An isoleucine on one helix of UPF0102 protein EEL33_02440, from Bacteroidales, offered a hydrophobic foothold to the nanobody studied here. A neighbouring strand and several charged residues surrounded it.

Target sequence: MIKYFAMSRDTKERDRAFGIFAEDKAVEYYISQGYAIRERNWRFHHIEIDIIAQTGNVVVFVEVKGRSGRDMAAVDAVTVSKMKNMTRGADAYLKRLNGDYEYRYDIFALTGDFDDYEVEVFEDAFVSPLLR

Starting nanobody: QVQLQESGGGLEQPGGSLRLSCATSGVTSNINRMGWYRQAPGKQRELVATFLRDGKIYYADFVEGRFTISRDNAKNTVYLQMNGLRPEDTAVYYCHAQVWDDSLQQFVDYWGQGTQVTVSS

The two are predicted to dock like this:
Amino acid sequence: MIKYFAMSRDTKERDRAFGIFAEDKAVEYYISQGYAIRERNWRFHHIEIDIIAQTGNVVVFVEVKGRSGRDMAAVDAVTVSKMKNMTRGADAYLKRLNGDYEYRYDIFALTGDFDDYEVEVFEDAFVSPLLR
Amino acid sequence: QVQLQESGGGLEQPGGSLRLSCATSGVTSNINRMGWYRQAPGKQRELVATFLRDGKIYYADFVEGRFTISRDNAKNTVYLQMNGLRPEDTAVYYCHAQVWDDSLQQFVDYWGQGTQVTVSS
Repeated sequence: MIKYFAMSRDTKERDRAFGIFAEDKAVEYYISQGYAIRERNWRFHHIEIDIIAQTGNVVVFVEVKGRSGRDMAAVDAVTVSKMKNMTRGADAYLKRLNGDYEYRYDIFALTGDFDDYEVEVFEDAFVSPLLR
Repeated sequence: QVQLQESGGGLEQPGGSLRLSCATSGVTSNINRMGWYRQAPGKQRELVATFLRDGKIYYADFVEGRFTISRDNAKNTVYLQMNGLRPEDTAVYYCHAQVWDDSLQQFVDYWGQGTQVTVSS
């Protein structure tokens, strides 16, 4: 019990807490801009979309990326695999809605520490790779 | 039709307290968020506190732990308990709800008429 409990608890707890913090900051950003928050941590099979927001007729699928510590590079390249999964999830979500919606994908990037961080938002950050 | 009615505003001294109430009616669809905004003279309306859809609460940074949002679902009423009032809290406070509209297939913002809070200097 003790060795398994101690092996990765502090690191996992910190990383999880910072991820939650970054997601909360993303929600705060979108509500400050007037968006509705439709979903948080929406799941479809093994796909997860961090935030689904809406403004008017536009549905926004948001990937939240948080990096803690002294490394300031928060936005690594979003892999083709992650874009494909996000696009499949978004397609499933949109098919359940009545009406025609515009949609886009955003990246919300937060880097730094809990009390000293920077935010960068990449609106319309990528197009669906499933269209190729 | 969605209606929001604020009450509880008034004049208070610095460090004082007020409790704002918002009675709601006509909500027949999903509420995405519900809470309070304020607008001081010459400034833009700003979010103070809101319930989110998942039950979490957001407070603006300027609240600094002084205000508490709460709700009584049996009375269809949302409250803002305001403690440690400062002159810069002087504003019209608006109840706000963002409610799903099936015919528009969008969330729509609804506002009360506002209640004045004045904190003397």

All structures and changes in binding were computed, and none was measured. Numbering runs sequentially along each chain, without an antibody scheme. Each variant was compared with the parent sequence, the best design up to that point.

## L52V

Binder L52, in CDR2, rested against that isoleucine, target I31. The prediction was that, should L52V be adopted, the target would be held more weakly. No reliable pose emerged. Valine is shorter than leucine and branches nearer the backbone, so it may have lacked the reach for this surface.

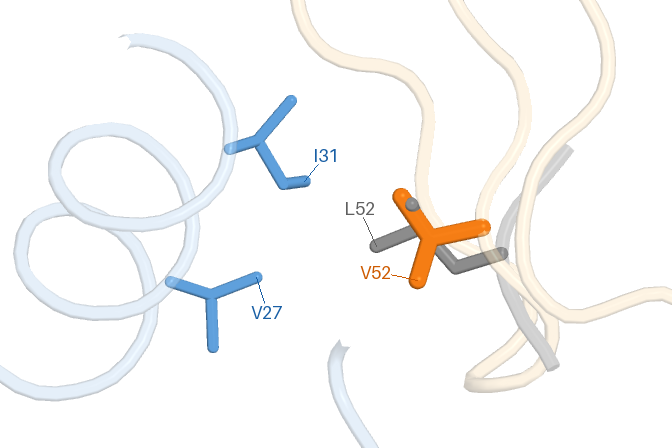
L52V beside target V27 and I31, with the old side chain gray, the new one orange and target residues blue. In every panel, a dashed line is a polar contact in that particular model; the description keeps to bonds found in a majority of the models.

## Q98S

Binder Q98, in CDR3, lay against target A36 on the strand. With Q98S, predicted binding suffered greatly. The variant could not be placed with confidence, and serine was perhaps too short to span the gap to the small alanine.

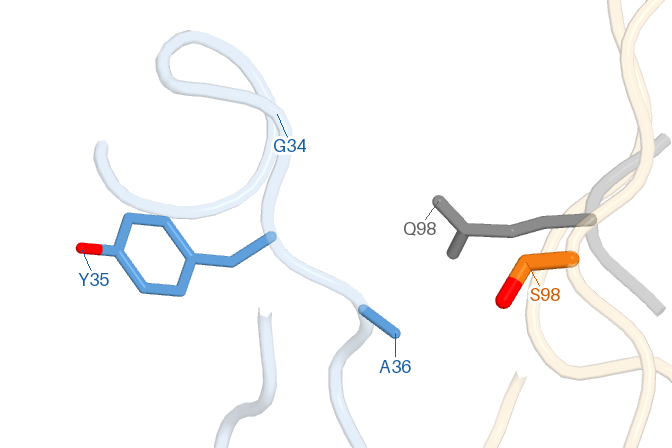
Q98S with target G34, Y35 and A36.

## F107L

Binder F107, also in CDR3, touched the same target A36. Seemingly, the F107L variant's computed affinity was far lower than that of the parent sequence. Its contacts were uncertain. Leucine is still hydrophobic, which suggests that the size or flat face of the ring mattered.

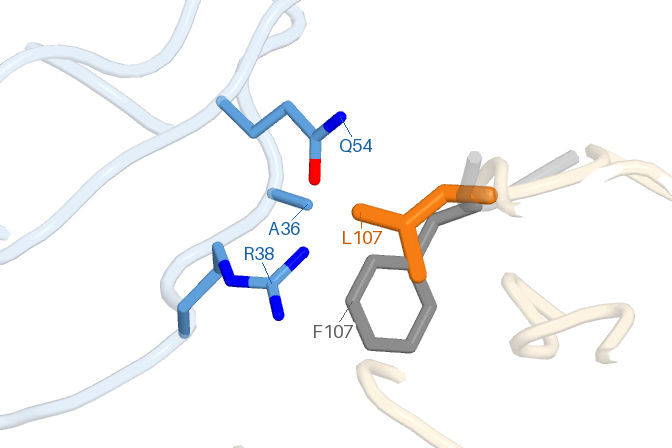
F107L, overlaid on the parent pose, with target A36, R38 and Q54.

## D54E

Binder D54, in CDR2, only grazed target R40. Were D54E adopted, the target was expected to be held far more weakly. No dependable pose was found, and so faint a contact does not explain the loss. Since the charge was kept, the extra methylene may have disturbed the loop or misplaced the carboxylate.

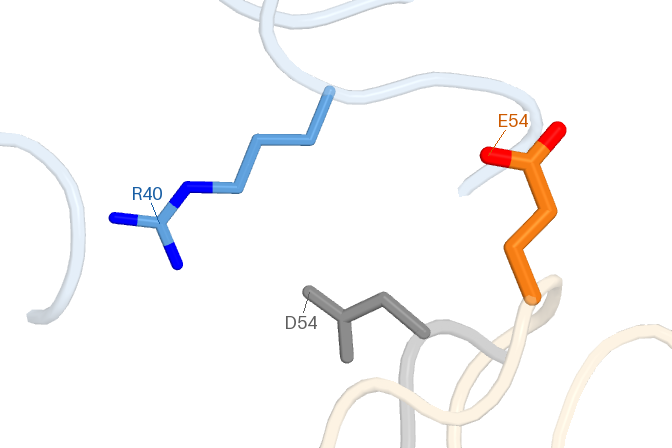
D54E with target R40.

## R33Y

Binder R33, in CDR1, leaned on target I31. As for R33Y, modelled binding suffered badly. The variant had no settled placement. Although tyrosine can pair well with isoleucine, a rigid ring may not have fitted where a flexible arginine did.

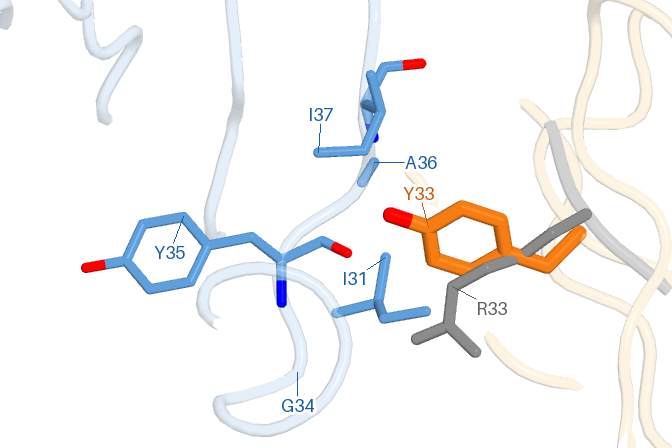
R33Y, overlaid on the parent pose, with target I31 and G34 to I37.

## R33W

The same binder arginine, still against target I31, was changed to tryptophan. The R33W variant's predicted affinity appeared far lower than the parent's. Its pose was also unresolved, but two aromatic residues faring alike suggested limited room for rings.

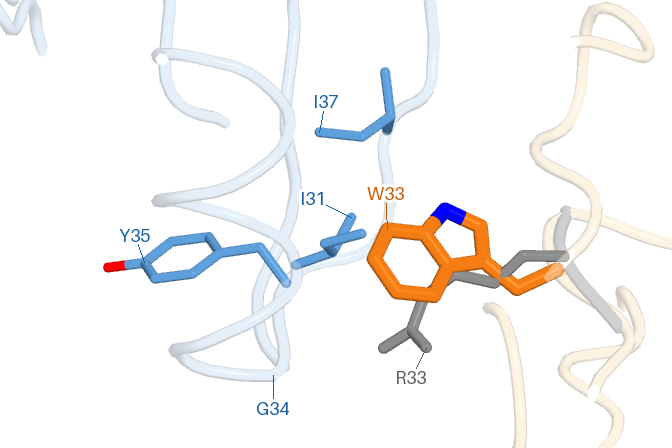
R33W, overlaid on the parent pose, with target I31, G34, Y35 and I37.

## T50L and Q106S

Binder T50, in CDR2, brushed target I31, while binder Q106, in CDR3, sat against target G56. Should T50L and Q106S be adopted together, the modelled hold on the target would be far weaker. No trustworthy contacts could be read. Leucine might have crowded the helix, or serine might have lost touch with the target loop, and neither mutation was tested alone.

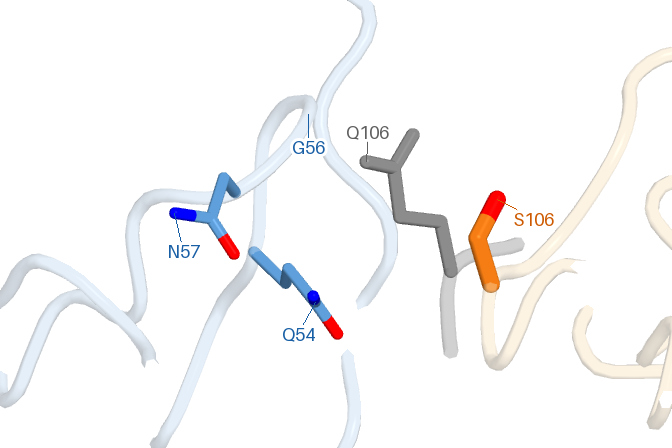
Q106S, overlaid on the parent pose, with target Q54, G56 and N57.

## R33D

R33D reversed the charge of the binder arginine beside target I31 and shortened the side chain. Here predicted binding suffered severely. The pose was indeterminate, but bulk was an unlikely cause. A carboxylate may have been poorly suited to the nonpolar isoleucine and the nearby backbone carbonyls. The starting nanobody remained the parent sequence.

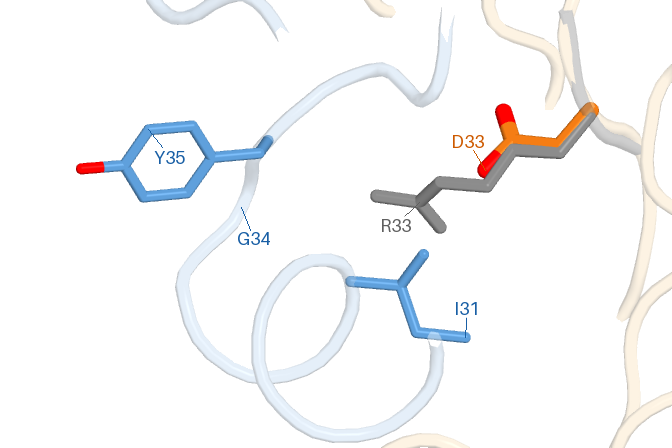
R33D, overlaid on the parent pose, with target I31, G34 and Y35.

## Y59W

Binder Y59, in CDR2, had no lasting contact with the target. The Y59W variant's computed affinity came out higher than the parent's, and the mutation was carried forward.

Tryptophan made no lasting contact either. Elsewhere, binder K56 came to rest on target R40, and binder L47 left target I31. A small shift of CDR2 is possible, but the contacts do not clearly explain the gain.

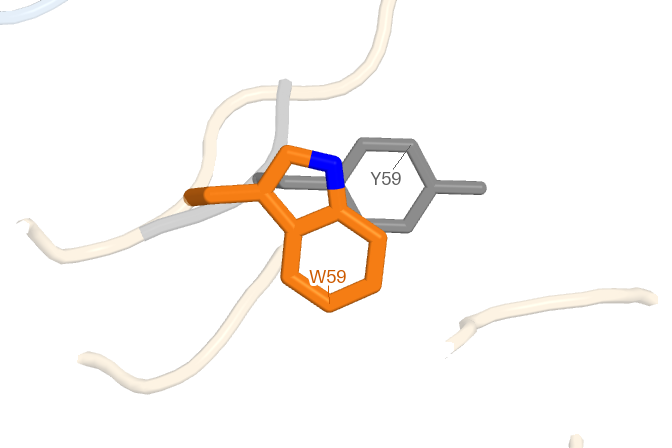
Y59W, with no target residue near enough to be drawn.

## Q105G

Binder Q105, in CDR3, pressed against target N98. With Q105G adopted, the target was predicted to be held more tightly, and this variant became the parent sequence.

G105 made backbone hydrogen bonds to target Q54 and Y101, the latter also seen in the starting design. Glycine allows backbone angles that other residues disfavor, and it probably let the main chain settle near both partners.

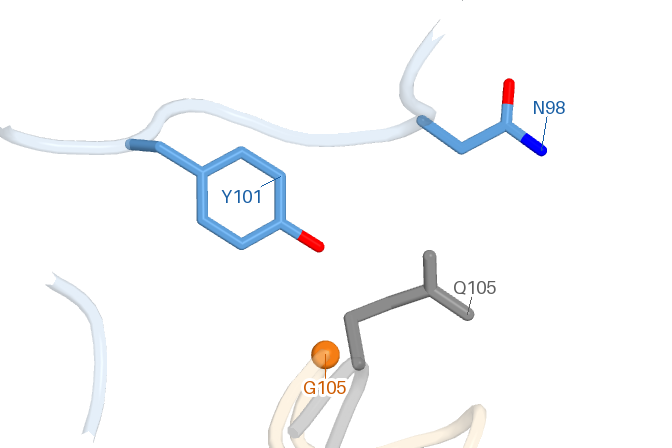
Q105G with target N98 and Y101.

## R33S

By now binder R33 both touched target I31 and formed a hydrogen bond to the backbone of target Y35. On the matter of R33S, predicted binding improved, and the mutation was kept.

Serine had no persistent target contact. Binder F107 gained packing against target R38 and Q54, and binder D61 drew near the like-charged target E28. Binder N32 lost its contact with target A36, and binder Q98 its hydrogen bond to the backbone of target G34. A small, neutral residue may have let the nanobody reseat itself, without the bulk of tyrosine and tryptophan or the charge of aspartate. Poor results from several substitutions thus need not mean that the original residue is essential.

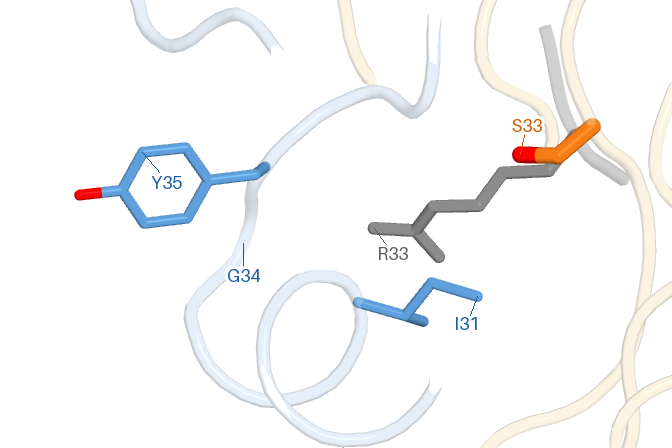
R33S with target I31, G34 and Y35.

## D54L

In the new parent sequence, binder D54 formed a salt bridge with target R40. Seemingly, the D54L variant's modelled affinity was far lower. No convincing pose resulted, and leucine cannot pair with a charge. Taken with D54E, this suggested that the position needed both the charge and the short length of aspartate.

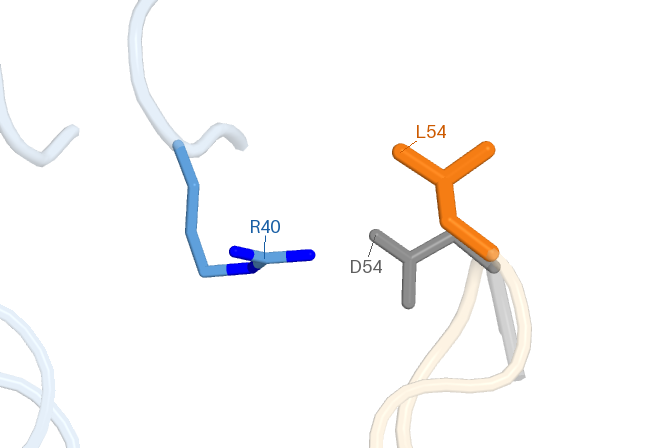
D54L, overlaid on the parent pose, with target R40.

## R53Y and Q98E

Binder R53, in CDR2, made a hydrogen bond to the backbone of target R38, and binder Q98 still lay on target A36. Were R53Y and Q98E adopted, the target was expected to be held far more weakly. The new contacts could not be established. Tyrosine may have lost the backbone bond, or glutamate may have put a charge against a nonpolar spot, but their effects could not be separated.

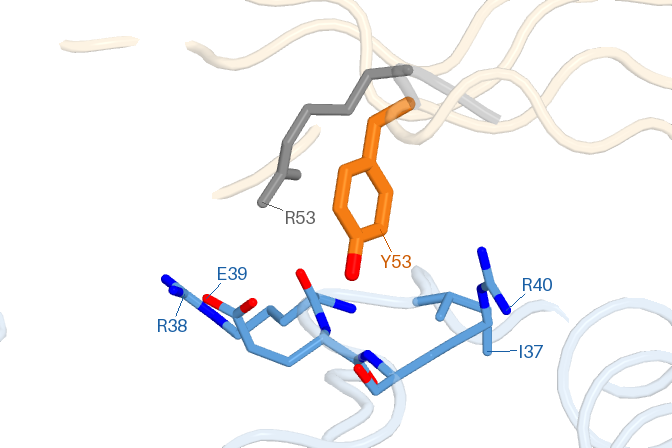
R53Y, overlaid on the parent pose, with target I37, R38, E39 and R40.

## L52K

Binder L52 now rested on target I37. With L52K, computed binding suffered heavily. The variant found no reliable placement, and burying a charged amine among hydrophobic side chains was probably costly. Together with L52V, this pointed to a need for a nonpolar residue with the reach of leucine.

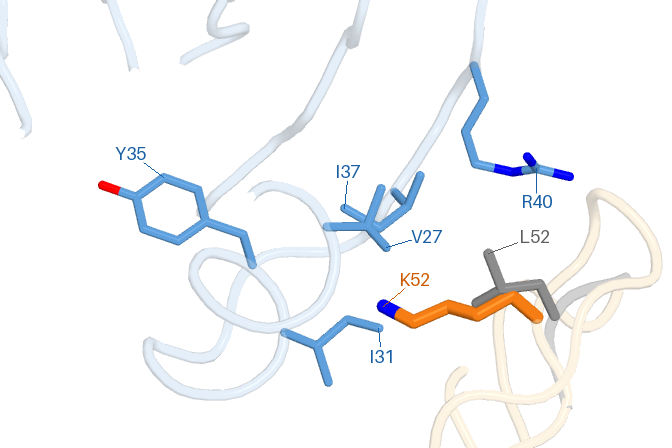
L52K, overlaid on the parent pose, with target V27, I31, Y35, I37 and R40.

## I57T and W100F

Binder I57, in CDR2, made no consistent target contact, and binder W100, in CDR3, only skimmed target R38, Q54 and Y101. With I57T and W100F, the variant's predicted affinity was higher than the parent's, and both mutations were retained.

T57 likewise made no consistent contact, F100 lightly touched target R38 and Y101, and binder Q106 gained a contact with target N57. The smaller ring may have let CDR3 settle, or threonine may have better suited a position outside the interface. Neither can be credited alone.

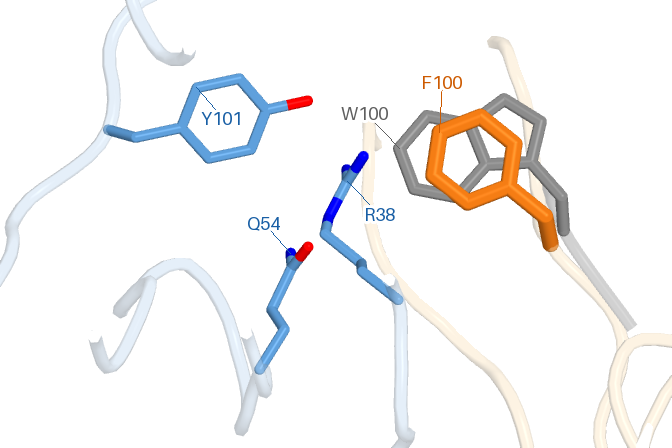
W100F with target R38, Q54 and Y101.

## The resulting design

The best design combined R33S, I57T, Y59W, W100F and Q105G. It was predicted to bind far better than the starting nanobody, and its interface was modelled with confidence.

Final sequence: QVQLQESGGGLEQPGGSLRLSCATSGVTSNINSMGWYRQAPGKQRELVATFLRDGKTYWADFVEGRFTISRDNAKNTVYLQMNGLRPEDTAVYYCHAQVFDDSLGQFVDYWGQGTQVTVSS

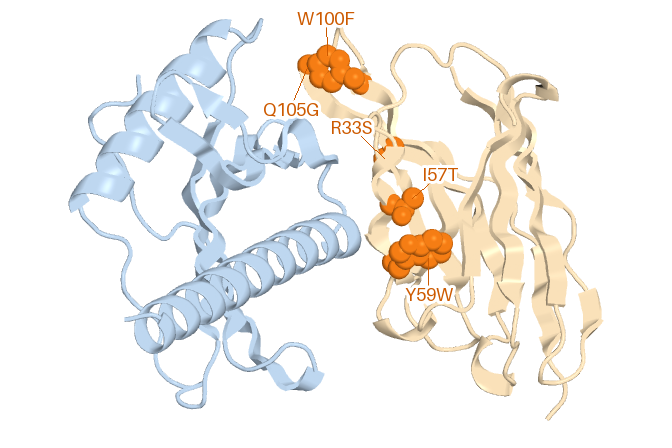
The whole final complex, with the target pale blue, the binder pale orange and the side chains that differ from the start as orange spheres.

## What the target wants

The predictions favored nonpolar cover for the target's hydrophobic patch. Binder L47, T50 and Y58 lay on target I31, with Y58 also reaching target V27, and binder L52 lay on target I37. At binder position 52, leucine was preferred to a shorter or a charged side chain.

Around that patch, the favored design paired opposite charges: binder D54 with target R40, binder K56 with target D24, and binder D61 with target K25. Only D54 was varied, and neither glutamate nor leucine could replace it.

In CDR3, the predictions favored glutamine over serine at 98 and phenylalanine over leucine at 107, both against target A36. They also favored glycine at 105, where the backbone supplied the hydrogen bonds. In CDR1, position 33 did best with a small, neutral serine, and aromatic rings and aspartate were the residues to avoid. The pairs T50L with Q106S and R53Y with Q98E were also disfavored, though the responsible mutation in each remained unknown.